The target is a bacterial aspartyl protease.

Target sequence: MIQGRFGEEDELFLEVELIAENGLELPVDALLDTGFSGWLAMDSQDLEALDWTYVKQEKMRTAKGEFDFEIYVGKVRIEYLEFDIPVHVGDGVPEILIGRQWLKTRRLVVDMSADILTLEAS

Starting binder sequence: REEVRFFYDDEDDEDYLDALVALARKRLGIDDFTTEDFKEVYDELRAQGIEEITSEDVMEAIRRRQ

Predicted complex (target, then binder):
């Protein structure tokens, strides 16, 4: 079970570990974004220390039009399990994002009145 | 400055598959490993009753096929 925190604008922050290709473990506060259908997203500058493998380039439709982004294969640790996942890399991504793919196998509990934010395997 | 939001349709499985194939090629030095090869390994692991298959499970299974 991961215990998260609410940001000042009620953001859903959860700590995960990014695993660089050289094995360095980088704990980060990731923003849970239910509008993101993927696994992990980040800015291209965040990729620099990770040395992850390029996979392909894709286009994504947004309300503002089409954007090009790159897919890398990255590694993340959640609880005690490591996952190699596609990572969406673009310019101007302000946070490390985690998306809806995680919710297919994990239960999200959000109760702001009780100050509870958790993500756990279900 | 608003966050960039990603809208992605039902092709998430394809990206995941492509990522794992790329990783297998790099880590194992297998230039001709294909999506079909991955599916065969994945199906073998499912037949063994593994509930949550990881990339490391797949990598180990590929190594054993040598």

All structures and effects on binding described here are computed predictions, and none has been measured in the laboratory.

The first mutant, D12E, leaves predicted binding unchanged. Position 12 lies in a binder loop, where neither aspartate nor the longer glutamate keeps hold of the target. The starting sequence remains the working design.

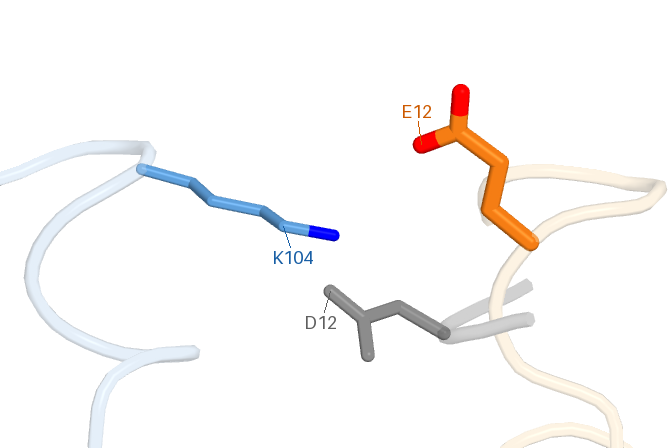
D12E near target K104, with the old side chain in gray, the new one in orange and target residues in blue. Only one of the repeated predictions is pictured each time, with dashes for its possible hydrogen bonds; the discussion ignores those that don't recur across predictions.

V4Q/S55R is predicted to be tolerated, with no gain. Binder loop position 4 has no lasting contact before or after. In helix 3, S55 hydrogen-bonds to target D84, whereas R55 rests against it and forms a salt bridge as the pose shifts. The arginine also comes close to the positive target K75, which may cancel the benefit. Neither mutation is kept.

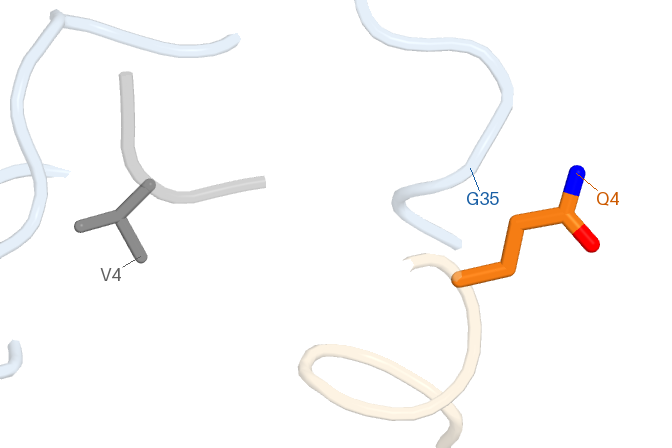
V4Q, shown with target G35.

Y16I/L20R is predicted to weaken binding greatly. Both positions belong to binder helix 1, where Y16 lies against target W39, I85 and P86, and L20 against target D84. The mutant cannot be placed reliably, so its contacts are unknown. Removing an aromatic ring from a hydrophobic patch is a plausible cause, but the two mutations are not separated here.

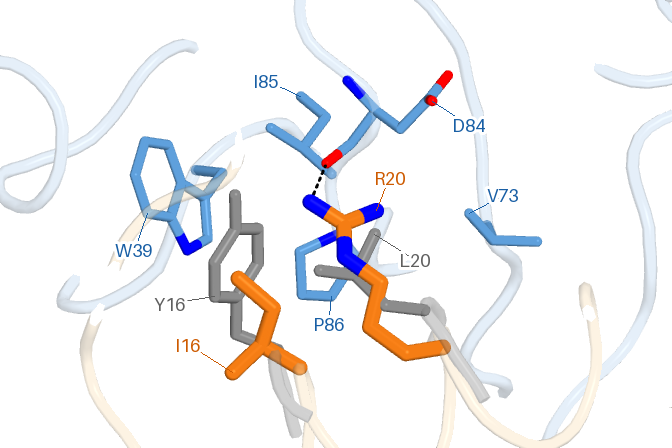
Y16I/L20R with target W39, V73, D84, I85 and P86.

Y8F is predicted to be harmless. This binder loop residue has no stable partner on the target, with or without its hydroxyl. Elsewhere, binder Y16 gains a hydrogen bond to the backbone of target D84, but no overall advantage follows and the working design stays the same.

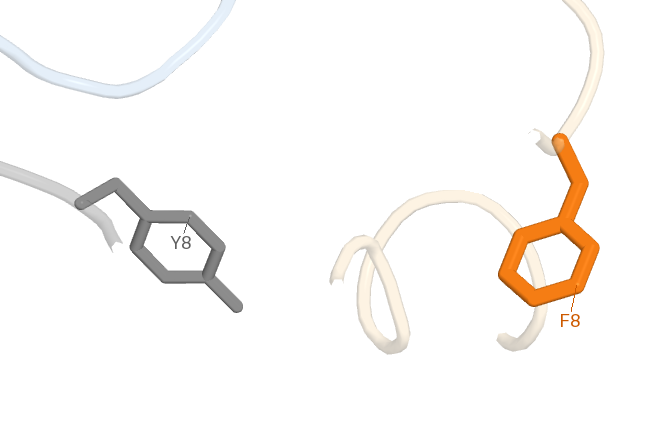
Y8F, with no target residue near enough to draw.

With L23F/S55G, predicted binding is much weaker. In the working design, L23 of helix 1 fits against target V73 and D84, and S55 hydrogen-bonds to that same aspartate. No trustworthy pose emerges for the mutant. The phenyl ring may be too bulky for the leucine's site, or the glycine may cost a useful hydrogen bond; this pair alone cannot say which.

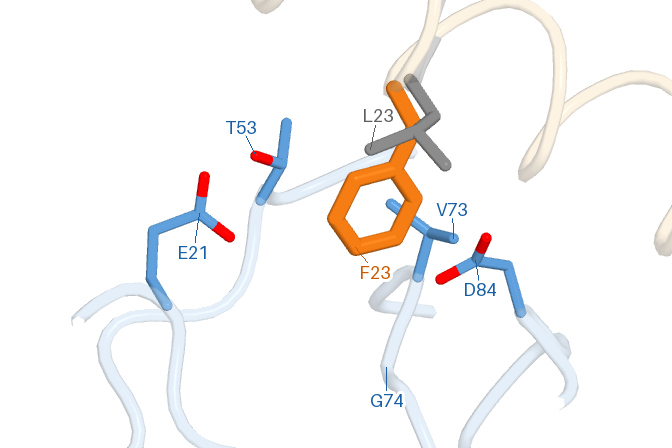
L23F among target E21, T53, V73, G74 and D84.

R27H is predicted to be tolerated but is not carried forward. R27, in binder helix 1, forms a salt bridge with target E21 while sitting near the like charge of target K75. The pose shifts, and histidine only grazes E21. Giving up an attraction and a repulsion together may roughly balance out.

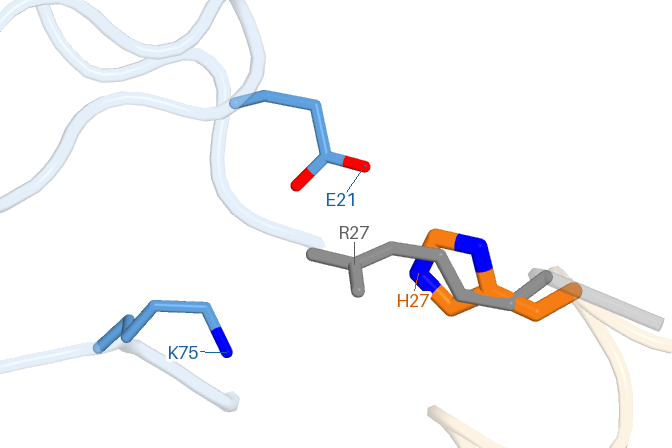
R27H with target E21 and K75.

Predicted binding is about the same for E3A. The glutamate in this binder loop makes no persistent contact, and alanine just brushes target E82, so little is lost or added at the interface.

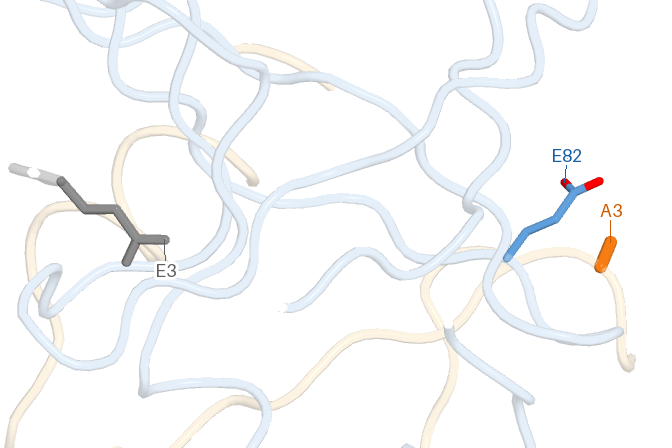
E3A beside target E82.

E52Y is predicted to be harmless. Binder E52 is a loop residue with no regular partner, while tyrosine reaches target F83 in a shifted pose. An aromatic pairing is chemically reasonable, and the contacts do not explain why it brings no benefit. The working design keeps E52.

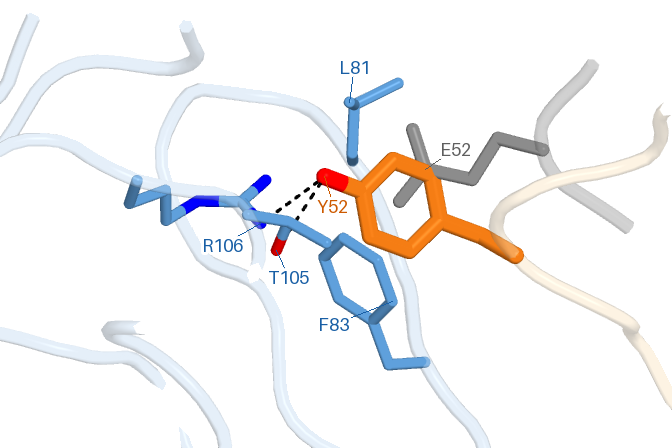
E52Y with target L81, F83, T105 and R106.

On its own, S55G is predicted to be tolerated. Glycine gives up the hydrogen bond to target D84 and the pose moves, so that bond appears dispensable in this design. This points to L23F as the likelier source of damage in L23F/S55G, although an effect of the combination remains possible.

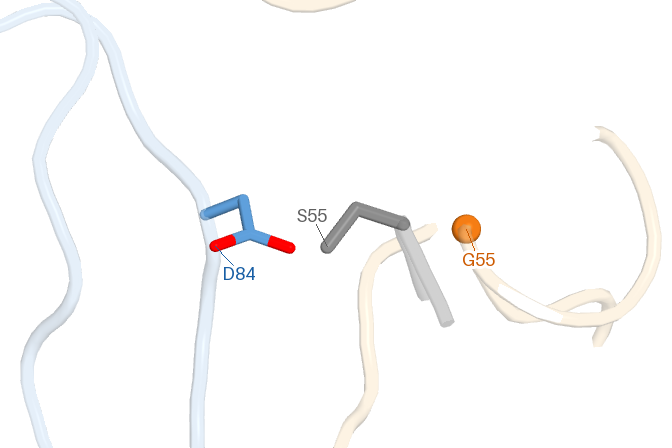
S55G next to target D84.

F7Y/E56D makes no real difference to predicted binding. Binder loop residue F7 has no consistent contact at this stage, whereas tyrosine leans on target F83. Position 56, in binder helix 3, engages the target with neither acid. Once more, an added ring against F83 comes without a net gain, and the pair is set aside.

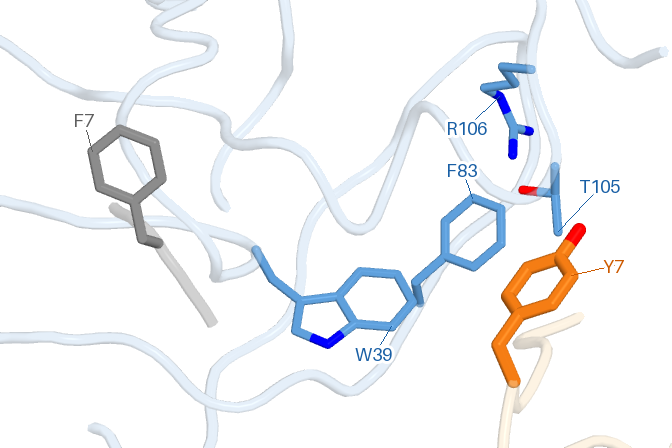
F7Y with target W39, F83, T105 and R106.

The A19G mutant is predicted to bind more weakly. The methyl group of A19, in binder helix 1, nestles against target V73 and P86, and without it the binder's placement becomes uncertain. Glycine removes a small hydrophobic contact and also favors a helix less than alanine does; either could account for the loss.

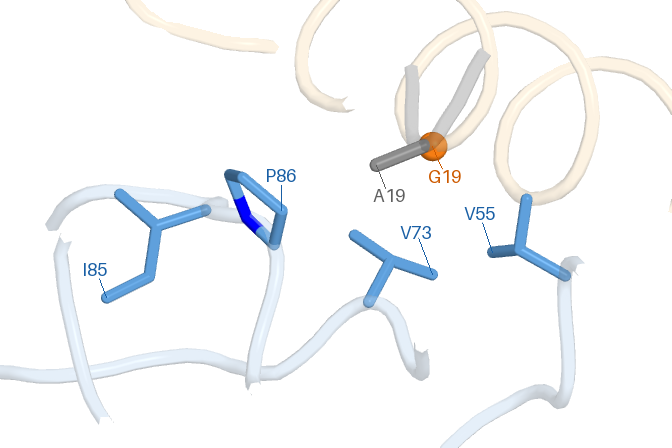
A19G facing target V55, V73, I85 and P86.

D12G is predicted to be harmless. Neither residue holds a contact with the target. Together with D12E, this suggests that the interface cares little about side-chain length or charge at this binder loop position.

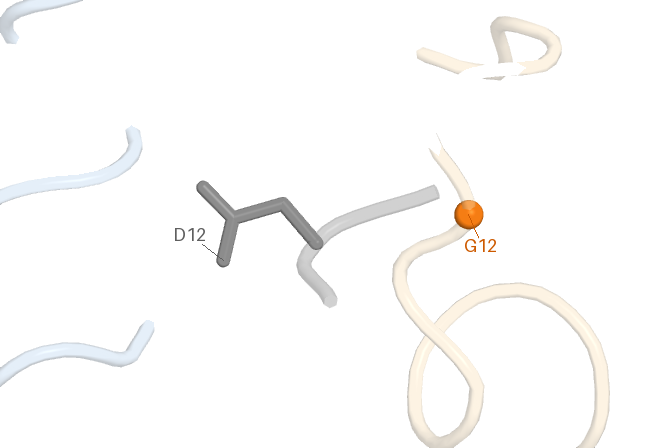
D12G, with no target residue within drawing range.

E52K leaves predicted binding where it was. The pose shifts, but lysine finds no steady partner, just as glutamate found none. Charge at this binder loop position seems unimportant, and the working design is still the starting sequence.

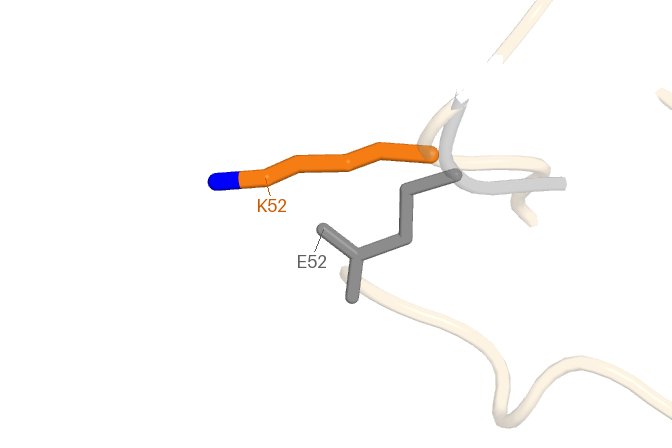
E52K, with no target residue close enough to appear.

D43S/S55T is predicted to strengthen binding. Position 43, in binder helix 2, has no sustained target contact either way. T55 preserves the hydrogen bond to target D84, the pose shifts, and binder Y16 gains a hydrogen bond to the D84 backbone. Threonine's extra methyl may help settle the hydroxyl, but an indirect effect of D43S cannot be excluded. Y8F produced the same Y16 bond without benefit, so that bond is probably not the whole explanation. Both mutations enter the working design.

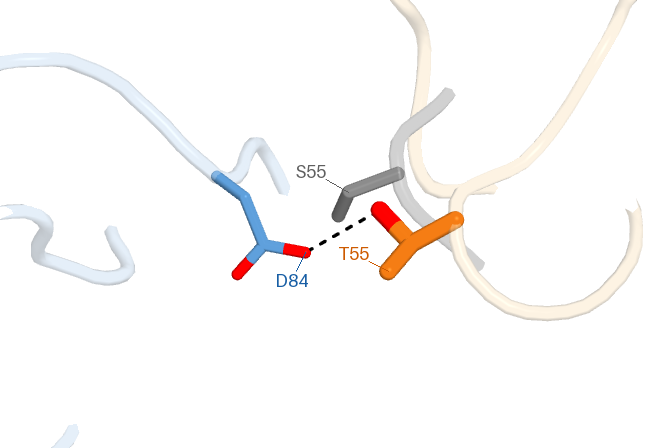
S55T beside target D84.

Against this new working design, L23M is predicted to be harmful. Methionine meets target V73 and D84, just as leucine does. Binder K26 even gains contact with target T53, and binder R27 a salt bridge to target D84, so the contacts do not account for the result. Perhaps the compact, branched leucine fits better than a longer, more flexible chain. L23 stays.

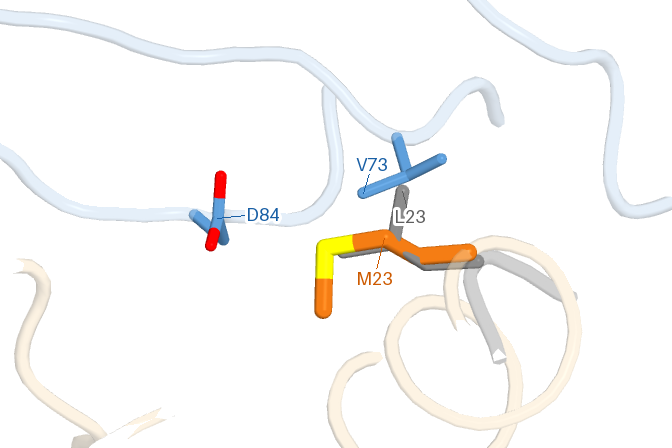
L23M against target V73 and D84.

The V4S mutant is predicted to bind far more tightly. In the working design's current pose, loop residue V4 lies against target E82, F83 and D84. Serine stays against E82 and adds a hydrogen bond to target K75. Binder Y16 also picks up contacts with target D84 and I85, as does binder K26 with target T53.

A small hydroxyl side chain plausibly suits this charged patch better than valine. The polar glutamine of V4Q/S55R brought no gain, but it is longer and was tried in a different background. V4S joins the working design.

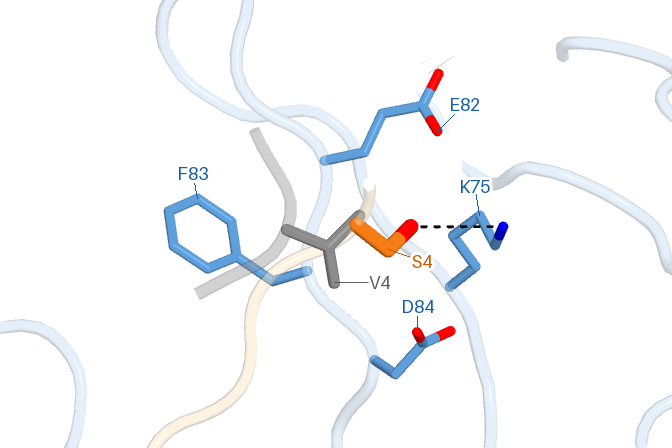
V4S with target K75, E82, F83 and D84.

D15E/L23F is predicted to be severely damaging. D15, in binder helix 1, forms a salt bridge with target K56 but lies near the negative target E58, while binder L23 sits against target V73 and D84. The mutant has no dependable pose. Both mutants containing L23F fare very poorly, which suggests that the ring does not fit, though D15E may contribute here.

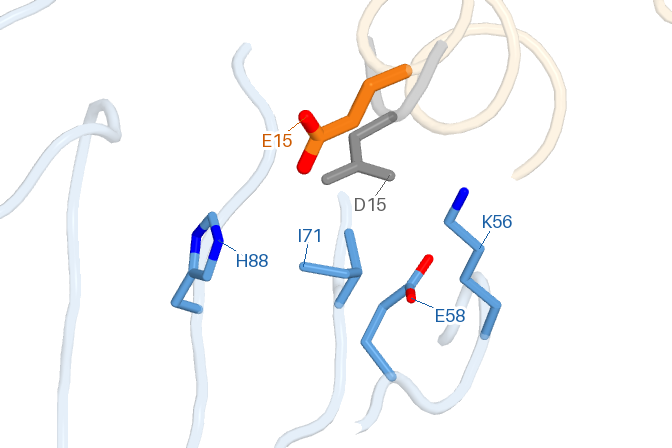
D15E with target K56, E58, I71 and H88.

D15L is predicted to be advantageous. Leucine gives up the salt bridge to target K56, escapes the repulsion from target E58, and settles against target I71 and P86. Hydrophobic contact appears to be worth more here than a charge caught between attraction and repulsion. Meanwhile, binder E2 switches its salt bridge from target R77 to K75, and binder T55 loses its packing against target D84 while still hydrogen-bonding to it. The mutation is carried forward.

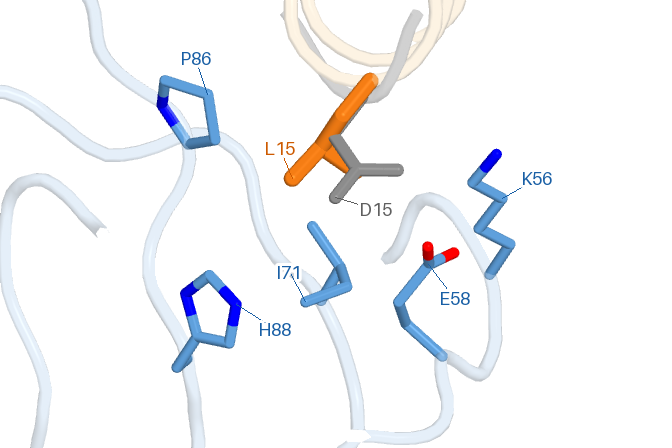
D15L among target K56, E58, I71, P86 and H88.

For Y16R, predicted binding is far weaker. Binder Y16 spans target W39, D84, I85 and P86 and hydrogen-bonds to the D84 backbone. Arginine retains that bond and the contacts with W39 and P86, but no longer packs against D84 or I85. Although binder L20 gains contact with target D84, binder E2 loses its salt bridge to target K75 and binder S4 lets go of target E82. The hydrogen bond seems insufficient without a broad ring to cover this largely hydrophobic surface. Y16 is retained.

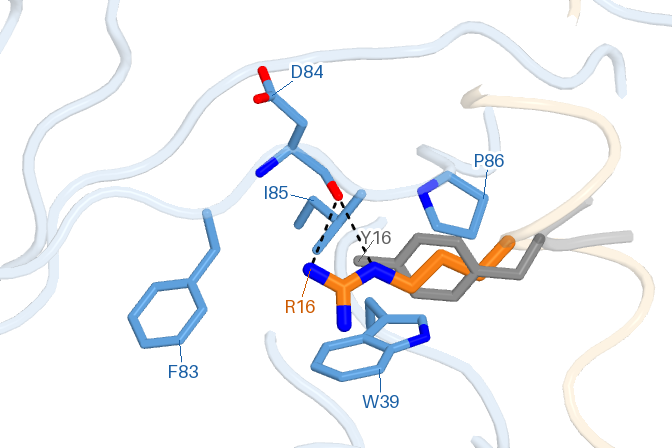
Y16R with target W39, F83, D84, I85 and P86.

The best design overall is V4S/D15L/D43S/S55T. It is predicted to bind much more tightly than the starting binder, and its interface is modelled with confidence.

Final sequence: REESRFFYDDEDDELYLDALVALARKRLGIDDFTTEDFKEVYSELRAQGIEEITTEDVMEAIRRRQ

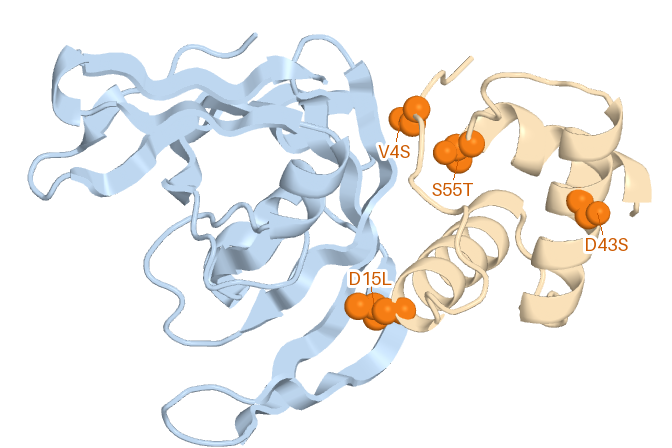
The whole final complex, with the target in pale blue, the binder in pale orange and the side chains that differ from the start as orange spheres.

The predictions favor a binder whose helix 1 lays a closely fitted hydrophobic face on the target. That means leucine at 15 against target I71 and P86, tyrosine at 16 across target W39, I85 and P86, alanine at 19 against target V73 and P86, and leucine at 23 against target V73 and D84. Around them, binder A22 and K26 touch target V55 and T53, and binder D18 and R27 form salt bridges with target K56 and E21. Of these surrounding positions only 27 is varied, and it accepts histidine.

Along the target stretch from L81 to D84 and the nearby K75, the predictions favor small hydroxyl side chains. Serine at binder position 4 hydrogen-bonds to target K75 and E82. Threonine at 55 bonds to target D84, though its benefit is seen only together with D43S. In the final model, binder R5 pairs its backbone with target E82 and D84, binder E2 pairs its charge with target K75, and binder F7 lies against target W39, F83 and W102.

The predictions disfavor trading the ring at binder position 16 for arginine, putting glycine at 19, and replacing L23 with methionine or, judging from the double mutants, phenylalanine. Y16I/L20R is also best avoided. The substitutions tried at binder loop positions 3, 8, 12 and 52 are predicted to be harmless but offer no advantage.